Tuning a nanobody against the iron donor protein CyaY

The target is the iron donor protein CyaY: MDISEFQQRASDLFEQLQDGLDRYQDDLDYEFGHAKLVIHALTKPDVYVVNTQQAAFQMWMAGQAKAWHFDWDEQREDWYDAKNKIGIHEALSTCLSQLCGKAITL

The binder starts as this nanobody, numbered sequentially along its chain: QVQLVESGGGLVQAGGSLRLSCAASGFTFNGKFTAWYRQAPGKEREWVAAIGPRKGTAKYADSVKGRFTISRDNAKNTVYLQMNSLKPEDTAVYYCYVFEDIDYWGQGTQVTVSA

The two are predicted to dock like this:
């Protein structure tokens, strides 16, 4: 993966996540800028952050004292964390569902 | 360094009104999520209202919807909570909340609503 491909795939991910978050405006809000997405729960002072780590060609996610590092997986066509054995959509959906106490599917 | 200062609390009779202010230094409210929380004696801190980073869309807890209004004045770098039709159940310390890499809370302002 070169830097141009990384930037395009990262941009696609951020767009996908924002479109998904827009379906849950009663539970979540977010800020996006400078390749960093900050996701707020409305009823709790808890956040999840998704940002690029361009030097590693990774997407990073952090919240609740946990962190995930995702590489683009060509076979899955998804951002995947091999250490935690989970894709970013599932990881974020699970975390936000636990935080909001209801099903959130991104 | 982010500092938040709440003001405008006090003692008021049921049915009355108060306006709370949250002034910030080291943080700009424009384009940022901001919320009000409150904590009554012996209870956990609970969410009251939020104002979103985009267009300033406001959201409210069911218990205050229709009575409270959150707003943002970007020129004064201040967020407000207008509280109308106050009830004894609204008695609490009210806190302003923001996130800038970590959570920031103000010191709180006491609101006391007498029957």
């Amino acid at each position: 993966m070169d830097i141009s491909e990384f930037q395009q795939r990262a941009s696609d991910l951020f767009e996908q996540l924002q479109d998904g978050l827009d379906r849950y405006q009663d539970d979540l809000d977010y800020e996006f800028g400078h390749a960093k997405l900050v996701i707020h729960a409305l009823t709790k002072p808890d956040v999840y952050v998704v940002n690029t780590q361009q030097a590693a060609f990774q997407m990073w996610m952090a919240g609740q004292a946990k962190a995930w590092h995702f590489d683009w997986d060509e076979q899955r066509e998804d951002w995947y964390d091999a250490k935690n054995k989970i894709g970013i959509h599932e990881a974020l959906s699970t975390c936000l569902s636990q935080l909001c106490g209801k099903a959130i599917t991104l | 360094q982010v500092q938040l200062v709440e003001s405008g609390g006090g003692l008021v009779q049921a049915g009355g009104s108060l306006r709370l202010s949250c002034a910030a230094s080291g943080f700009t409210f424009n384009g940022k999520f901001t919320a009000w929380y409150r904590q009554a004696p012996g209870k956990e801190r609970e969410w009251v209202a939020a104002i979103g980073p985009r267009k300033g869309t406001a959201k409210y807890a069911d218990s205050v919807k229709g009575r409270f209004t959150i707003s943002r004045d970007n020129a004064k770098n201040t967020v407000y909570l207008q509280m109308n039709s106050l009830k004894p159940e609204d008695t609490a310390v009210y806190y302003c909340y923001v996130f800038e890499d970590i959570d920031y809370w103000g010191q709180g302002t006491q609101v006391t609503v007498s029957a």

Every structure and binding effect described here is computed, not measured.

What does G52R do to binding? Prediction: binding suffers greatly. The binder's G52, in the CDR2 loop, only grazes target D29. Arginine packs against D29, forms a salt bridge with target D26 and hydrogen bonds to the backbone of target Q25, while binder K55 also bonds to Q25. These contacts look helpful and do not explain the loss.

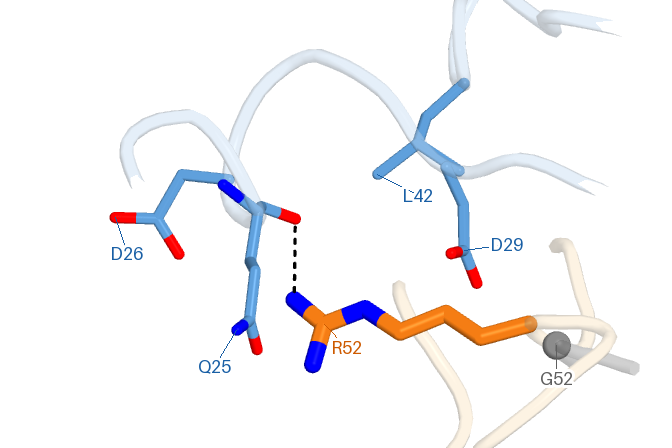
G52R near target Q25, D26, D29 and L42, with the old side chain gray, the new one orange and target residues blue. Throughout, dashed lines are the polar contacts of just the one model drawn; a bond that most other predictions lack is treated as absent in the text.

Is K59D+D101E+D103E likely to make the binder stickier? Prediction: no, far less sticky. In the parent sequence, the best design so far, K59 in CDR2 rests on target L42. In CDR3, D101 pairs with target K36 and D103 brushes target P45. The variant has no reliable modelled pose, and this step cannot separate the three changes.

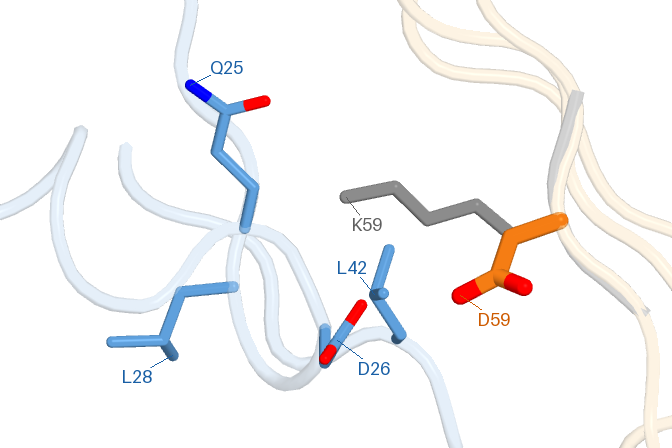
K59D laid onto the parent's pose, near target Q25, D26, L28 and L42.

Does Y97F reduce the binder's hold on the target? Prediction: yes, sharply. Y97 in CDR3 lies against target P45 and hydrogen bonds to its backbone. Phenylalanine keeps the ring, yet the binder can no longer be placed with confidence, suggesting that the hydroxyl matters in this parent sequence.

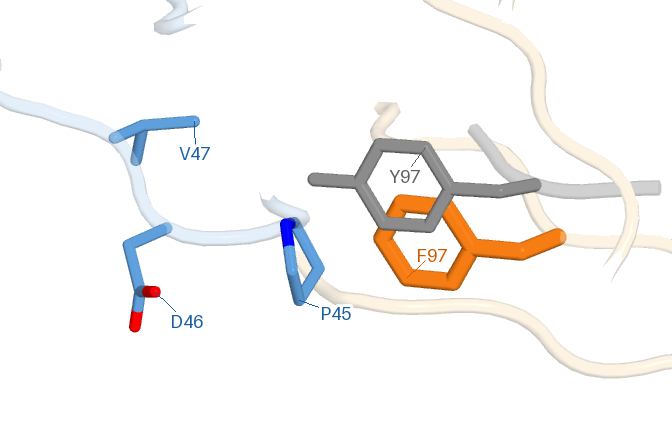
Y97F beside target P45, D46 and V47.

Does K59D alone strengthen binding? Prediction: no, binding gets much weaker. No dependable pose emerges. Aspartate lacks the long chain that lysine lays against target L42, and its negative charge may be unwelcome near target D26.

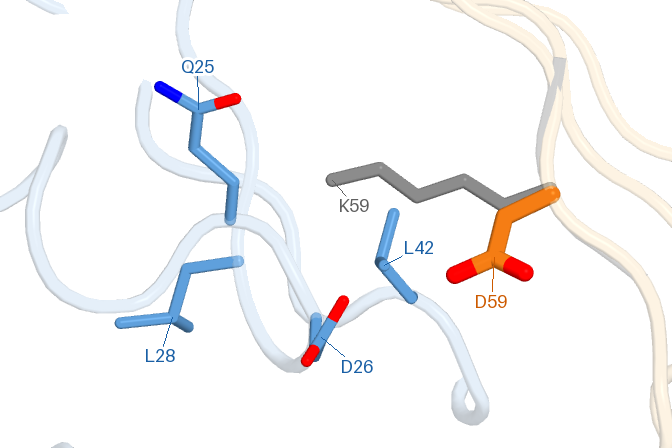
K59D overlaid on the parent's pose, with target Q25, D26, L28 and L42.

Does K32Y+F33Y+K59I bind more tightly or more loosely than the parent sequence? Prediction: far more loosely. In the parent's CDR1, K32 forms a salt bridge with target E31, and F33 sits against target D29, H40 and L42. The variant removes that lysine's charge, adds a hydroxyl to the ring and replaces the lysine touching L42. Its placement is uncertain, and no single change can be blamed.

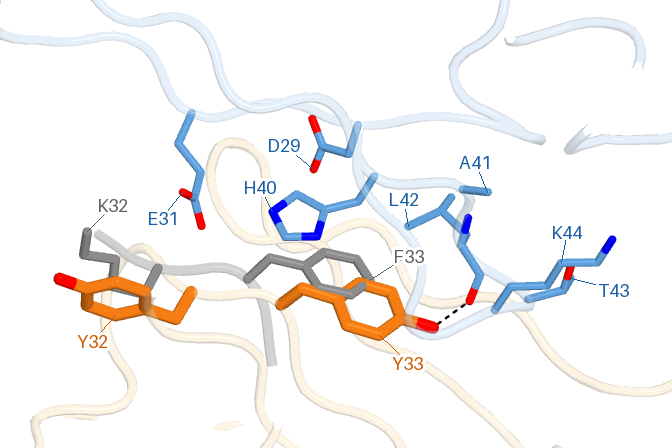
K32Y+F33Y near target D29, E31, H40 and L42.

How does G31K affect binding? Prediction: binding is essentially unaltered. Glycine and lysine at this CDR1 position both just skim target E31, so the added charge appears to find no partner. The parent sequence stays.

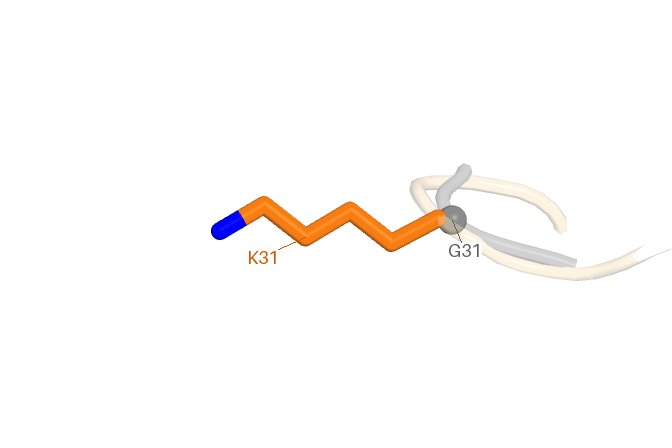
G31K, with no target residue close enough to draw.

Is Y97W likely to give a stickier binder? Prediction: no, a much less sticky one. Tryptophan replaces the tyrosine that packs and bonds at target P45, and no convincing complex results. A larger aromatic ring is apparently no substitute.

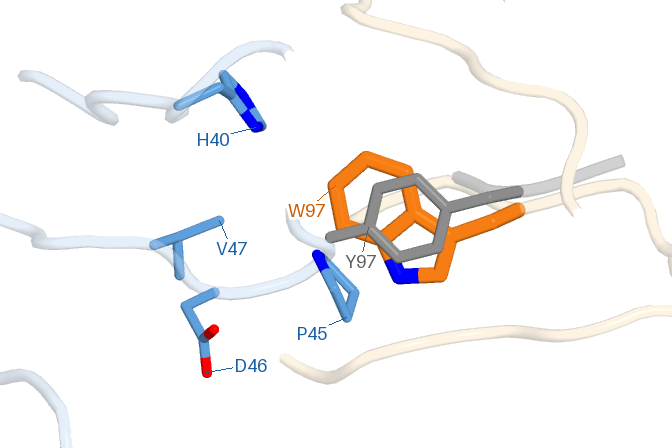
Y97W beside target H40, P45, D46 and V47.

Does R54Y+D101G loosen the binder's hold? Prediction: yes, greatly. R54 in CDR2 forms salt bridges with target D22 and D29, and both packs against and hydrogen bonds to target Y30. Tyrosine offers only a bond to the backbone of target F32. Glycine gives up the bridge to target K36, and binder P53 slips off D29. Losing charge pairs in both loops plausibly explains the drop.

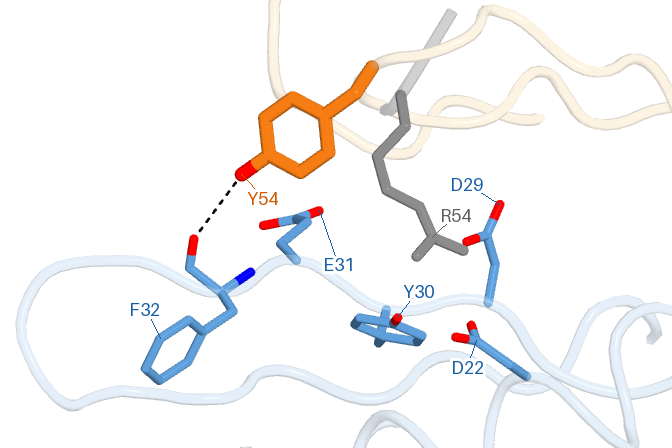
R54Y among target D22, D29, Y30, E31 and F32.

Does R54F strengthen the hold? Prediction: no, it becomes far weaker. Phenylalanine can supply neither the salt bridges to target D22 and D29 nor a side-chain hydrogen bond to target Y30, and the pose becomes uncertain. This acidic patch seems to favor a positive partner.

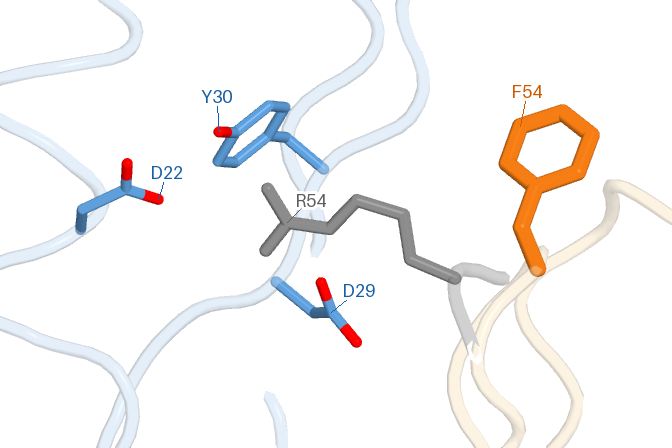
R54F facing target D22, D29 and Y30.

Is binding tighter or looser with R54I+K59H+Y97F? Prediction: much looser. The changes remove the arginine at the acidic patch, the lysine on target L42 and the hydroxyl bonded to target P45. No trustworthy pose remains, though Y97F alone is already enough for a large predicted loss.

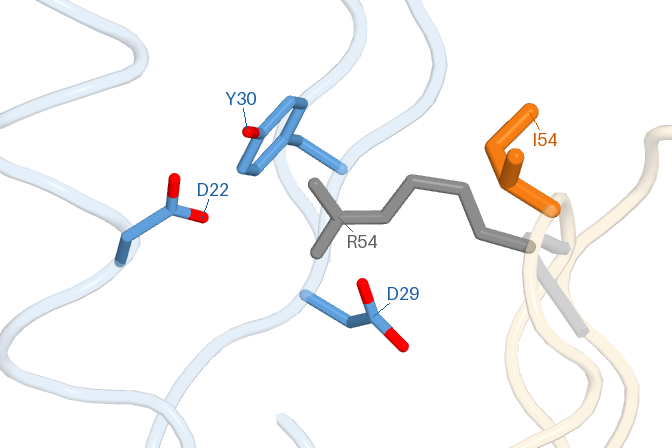
R54I laid onto the parent's pose, near target D22, D29 and Y30.

What is the effect of F33Y+Y97I? Prediction: strongly unfavorable. Binder Y33 trades contacts with target D29 and E31 for packing on target P45 and bonds to the target backbone at L42 and K44. Binder I97 still touches P45 but loses its hydrogen bond. Binder K32 and Y37 also lose their links to E31 and K44, respectively, so the new bonds may come at the cost of a disturbed interface.

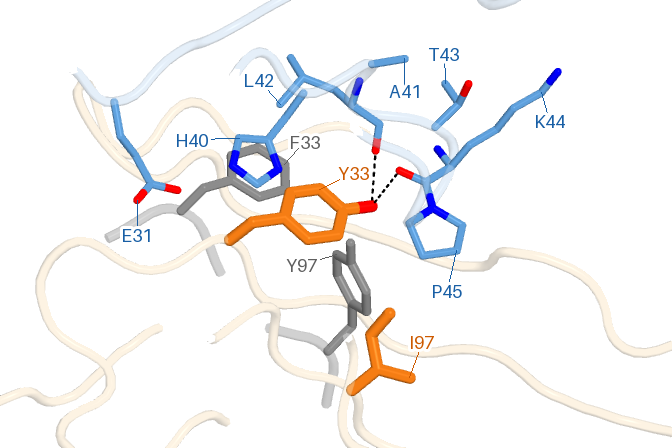
F33Y+Y97I near target E31, H40, L42, K44 and P45.

Is P53S+T57R likely to make the binder stickier? Prediction: yes, much stickier. In CDR2, P53 simply leans on target D29 and E31. Serine has a hydroxyl and a backbone NH, both absent in proline. It keeps the E31 contact and hydrogen bonds to D29 and the backbone of target Y30. Binder position 57, previously without a lasting contact, now just reaches target Q25 and D26. The new bonds are a plausible cause, but neither change is tested alone. This variant becomes the parent sequence.

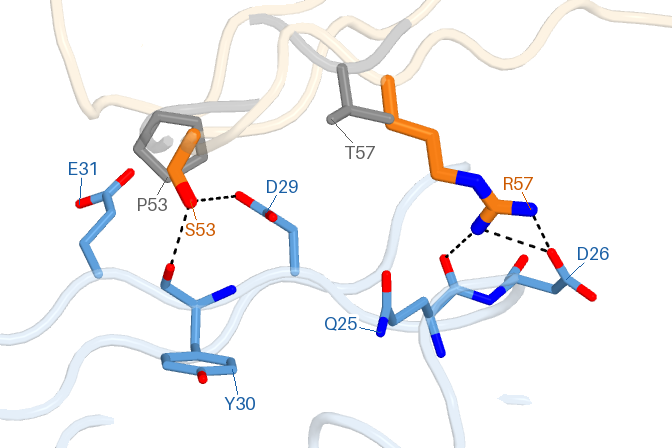
P53S+T57R beside target Q25, D26, D29, Y30 and E31.

Does G31D+R57Y+Y97E reduce the hold? Prediction: yes, severely. The variant puts an acid near target E31, removes a positive charge near target D26 and swaps the ring on target P45 for another acid. Any of these could hurt, and there is no reliable pose to consult.

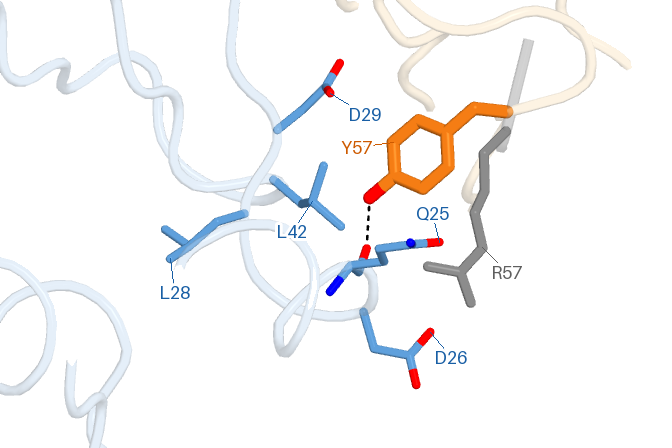
R57Y near target Q25, D26, L28, D29 and L42.

Does F33S strengthen binding? Prediction: no, it weakens binding greatly. Serine is probably too small to cover target D29, H40 and L42 as the ring does, and the binder finds no clear placement.

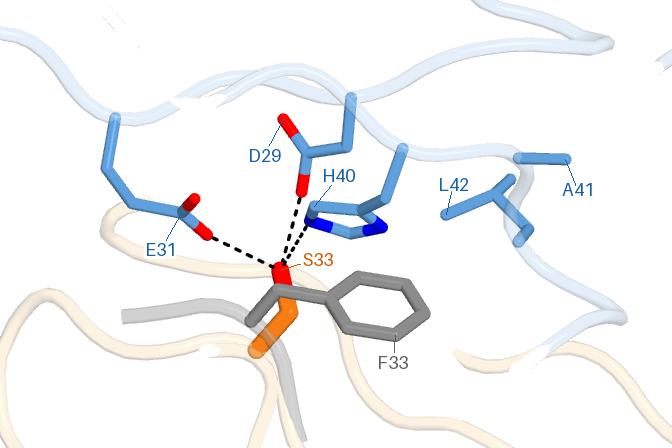
F33S opposite target D29, E31, H40 and L42.

Does F33L+D101G bind more tightly or more loosely than the parent sequence? Prediction: more loosely. Leucine keeps the packing on target D29 and H40 and the backbone bond to target E31, but misses target L42. Glycine forfeits the bridge to target K36, while binder R54 regains one with D29. The loss is milder than with F33S, perhaps because leucine retains hydrophobic bulk.

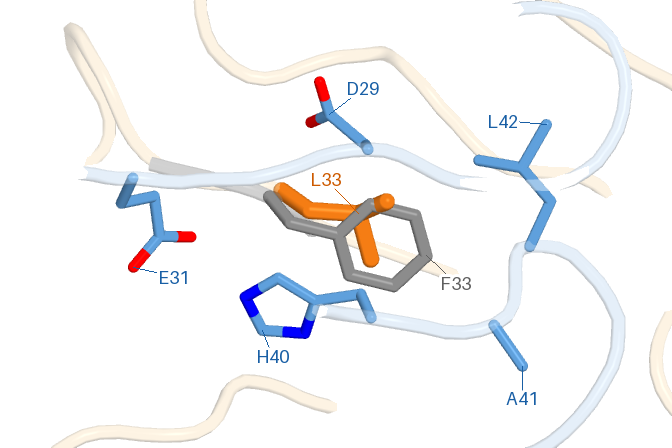
F33L opposite target D29, E31, H40 and L42.

What does D103N do to binding? Prediction: binding improves. Aspartate hardly reaches target P45, whereas asparagine, whose amide can donate a hydrogen bond, engages its backbone. Binder Y97 loses its own bond there, so asparagine seems to take over that role. D103N joins the parent sequence.

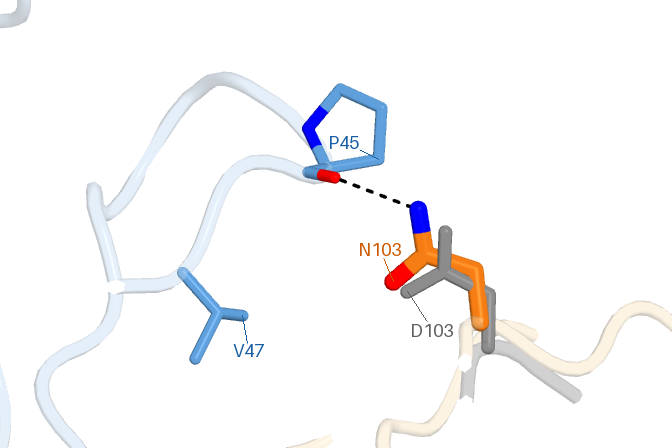
D103N next to target P45 and V47.

Is G52A+K59Y+F99Y likely to make the binder stickier? Prediction: yes, stickier. Binder A52 still only grazes target D29. Binder K59, which by now bridges to target D26, gives way to a tyrosine that stays on target L42, packs against target Q25 and bonds to its backbone. In CDR3, Y99 covers target V38, H40, V47 and V49 just as phenylalanine does. Contacts shift most at position 59, but the credit cannot be divided. All three changes carry forward.

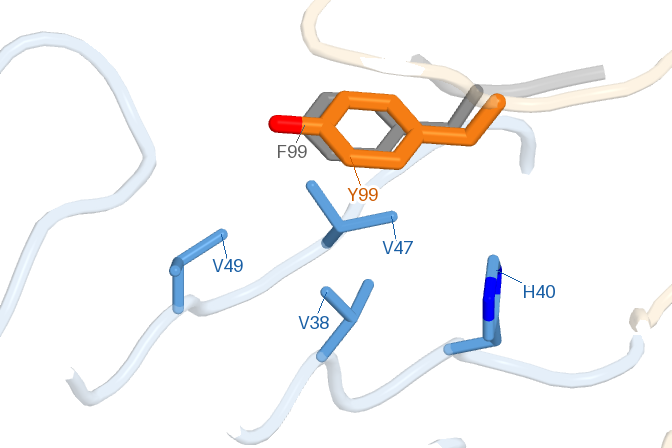
F99Y against target V38, H40, V47 and V49.

Does Y97V reduce the binder's hold? Prediction: yes, greatly. Valine loses touch with target P45, and a new bond from binder Y37 to the backbone of target T43 does not compensate. Since Y97 no longer hydrogen bonds to P45 in this parent, its packing appears to matter in its own right.

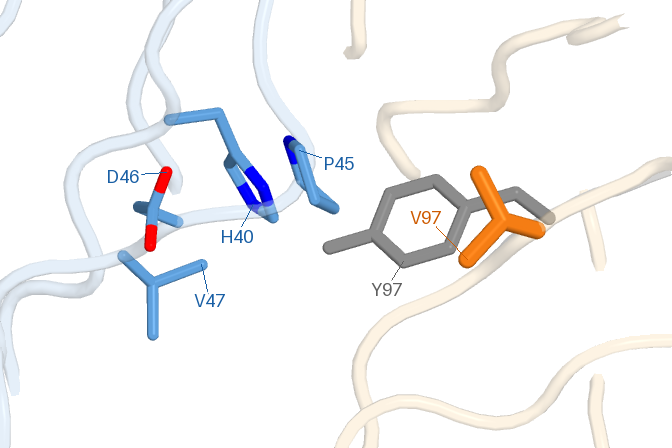
Y97V near target H40, P45, D46 and V47.

The best design carries G52A+P53S+T57R+K59Y+F99Y+D103N, has a confidently modelled interface and is predicted to bind far better than the start: QVQLVESGGGLVQAGGSLRLSCAASGFTFNGKFTAWYRQAPGKEREWVAAIASRKGRAYYADSVKGRFTISRDNAKNTVYLQMNSLKPEDTAVYYCYVYEDINYWGQGTQVTVSA

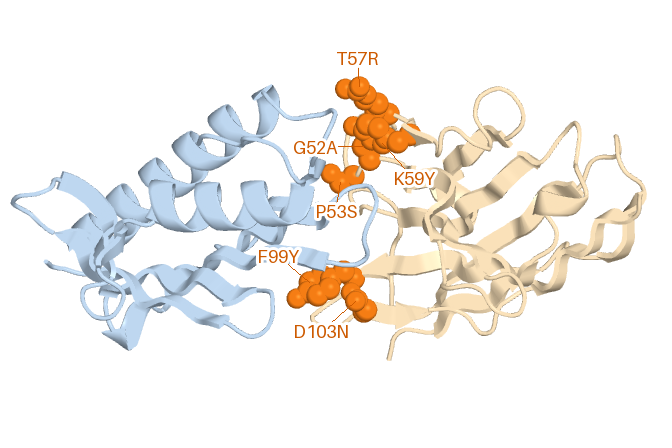
The final complex, with the target pale blue, the binder pale orange and side chains that differ from the start as orange spheres.

So what does CyaY want from a binder? Along its acidic patch, the predictions favor positive charges and hydrogen bond donors in CDR2: R54 for target D22 and Y30, S53 for target D29 and Y30, and R57 for target D26. Across the neighboring surface they favor aromatic rings: F33 on target H40 and L42, Y59 on target Q25 and L42, and tyrosine or phenylalanine at 99 over target V38, V47 and V49. Support for S53, R57 and Y59 comes only from combined changes.

At target P45, the favored arrangement is binder Y97 for packing and N103 for a backbone hydrogen bond. The binder's framework residues Y37, W47 and W105, never varied, line the same target loop. Binder D101 pairs with target K36 and looks worth keeping, though it is never changed alone.

The predictions argue against replacing the binder's Y97, even with another aromatic, and against shrinking F33, removing the charge of R54 or placing an acid at 59. Positive charge helps only in some places: lysine at 31 brings no predicted gain, and position 52 fares far better with a small residue than with arginine.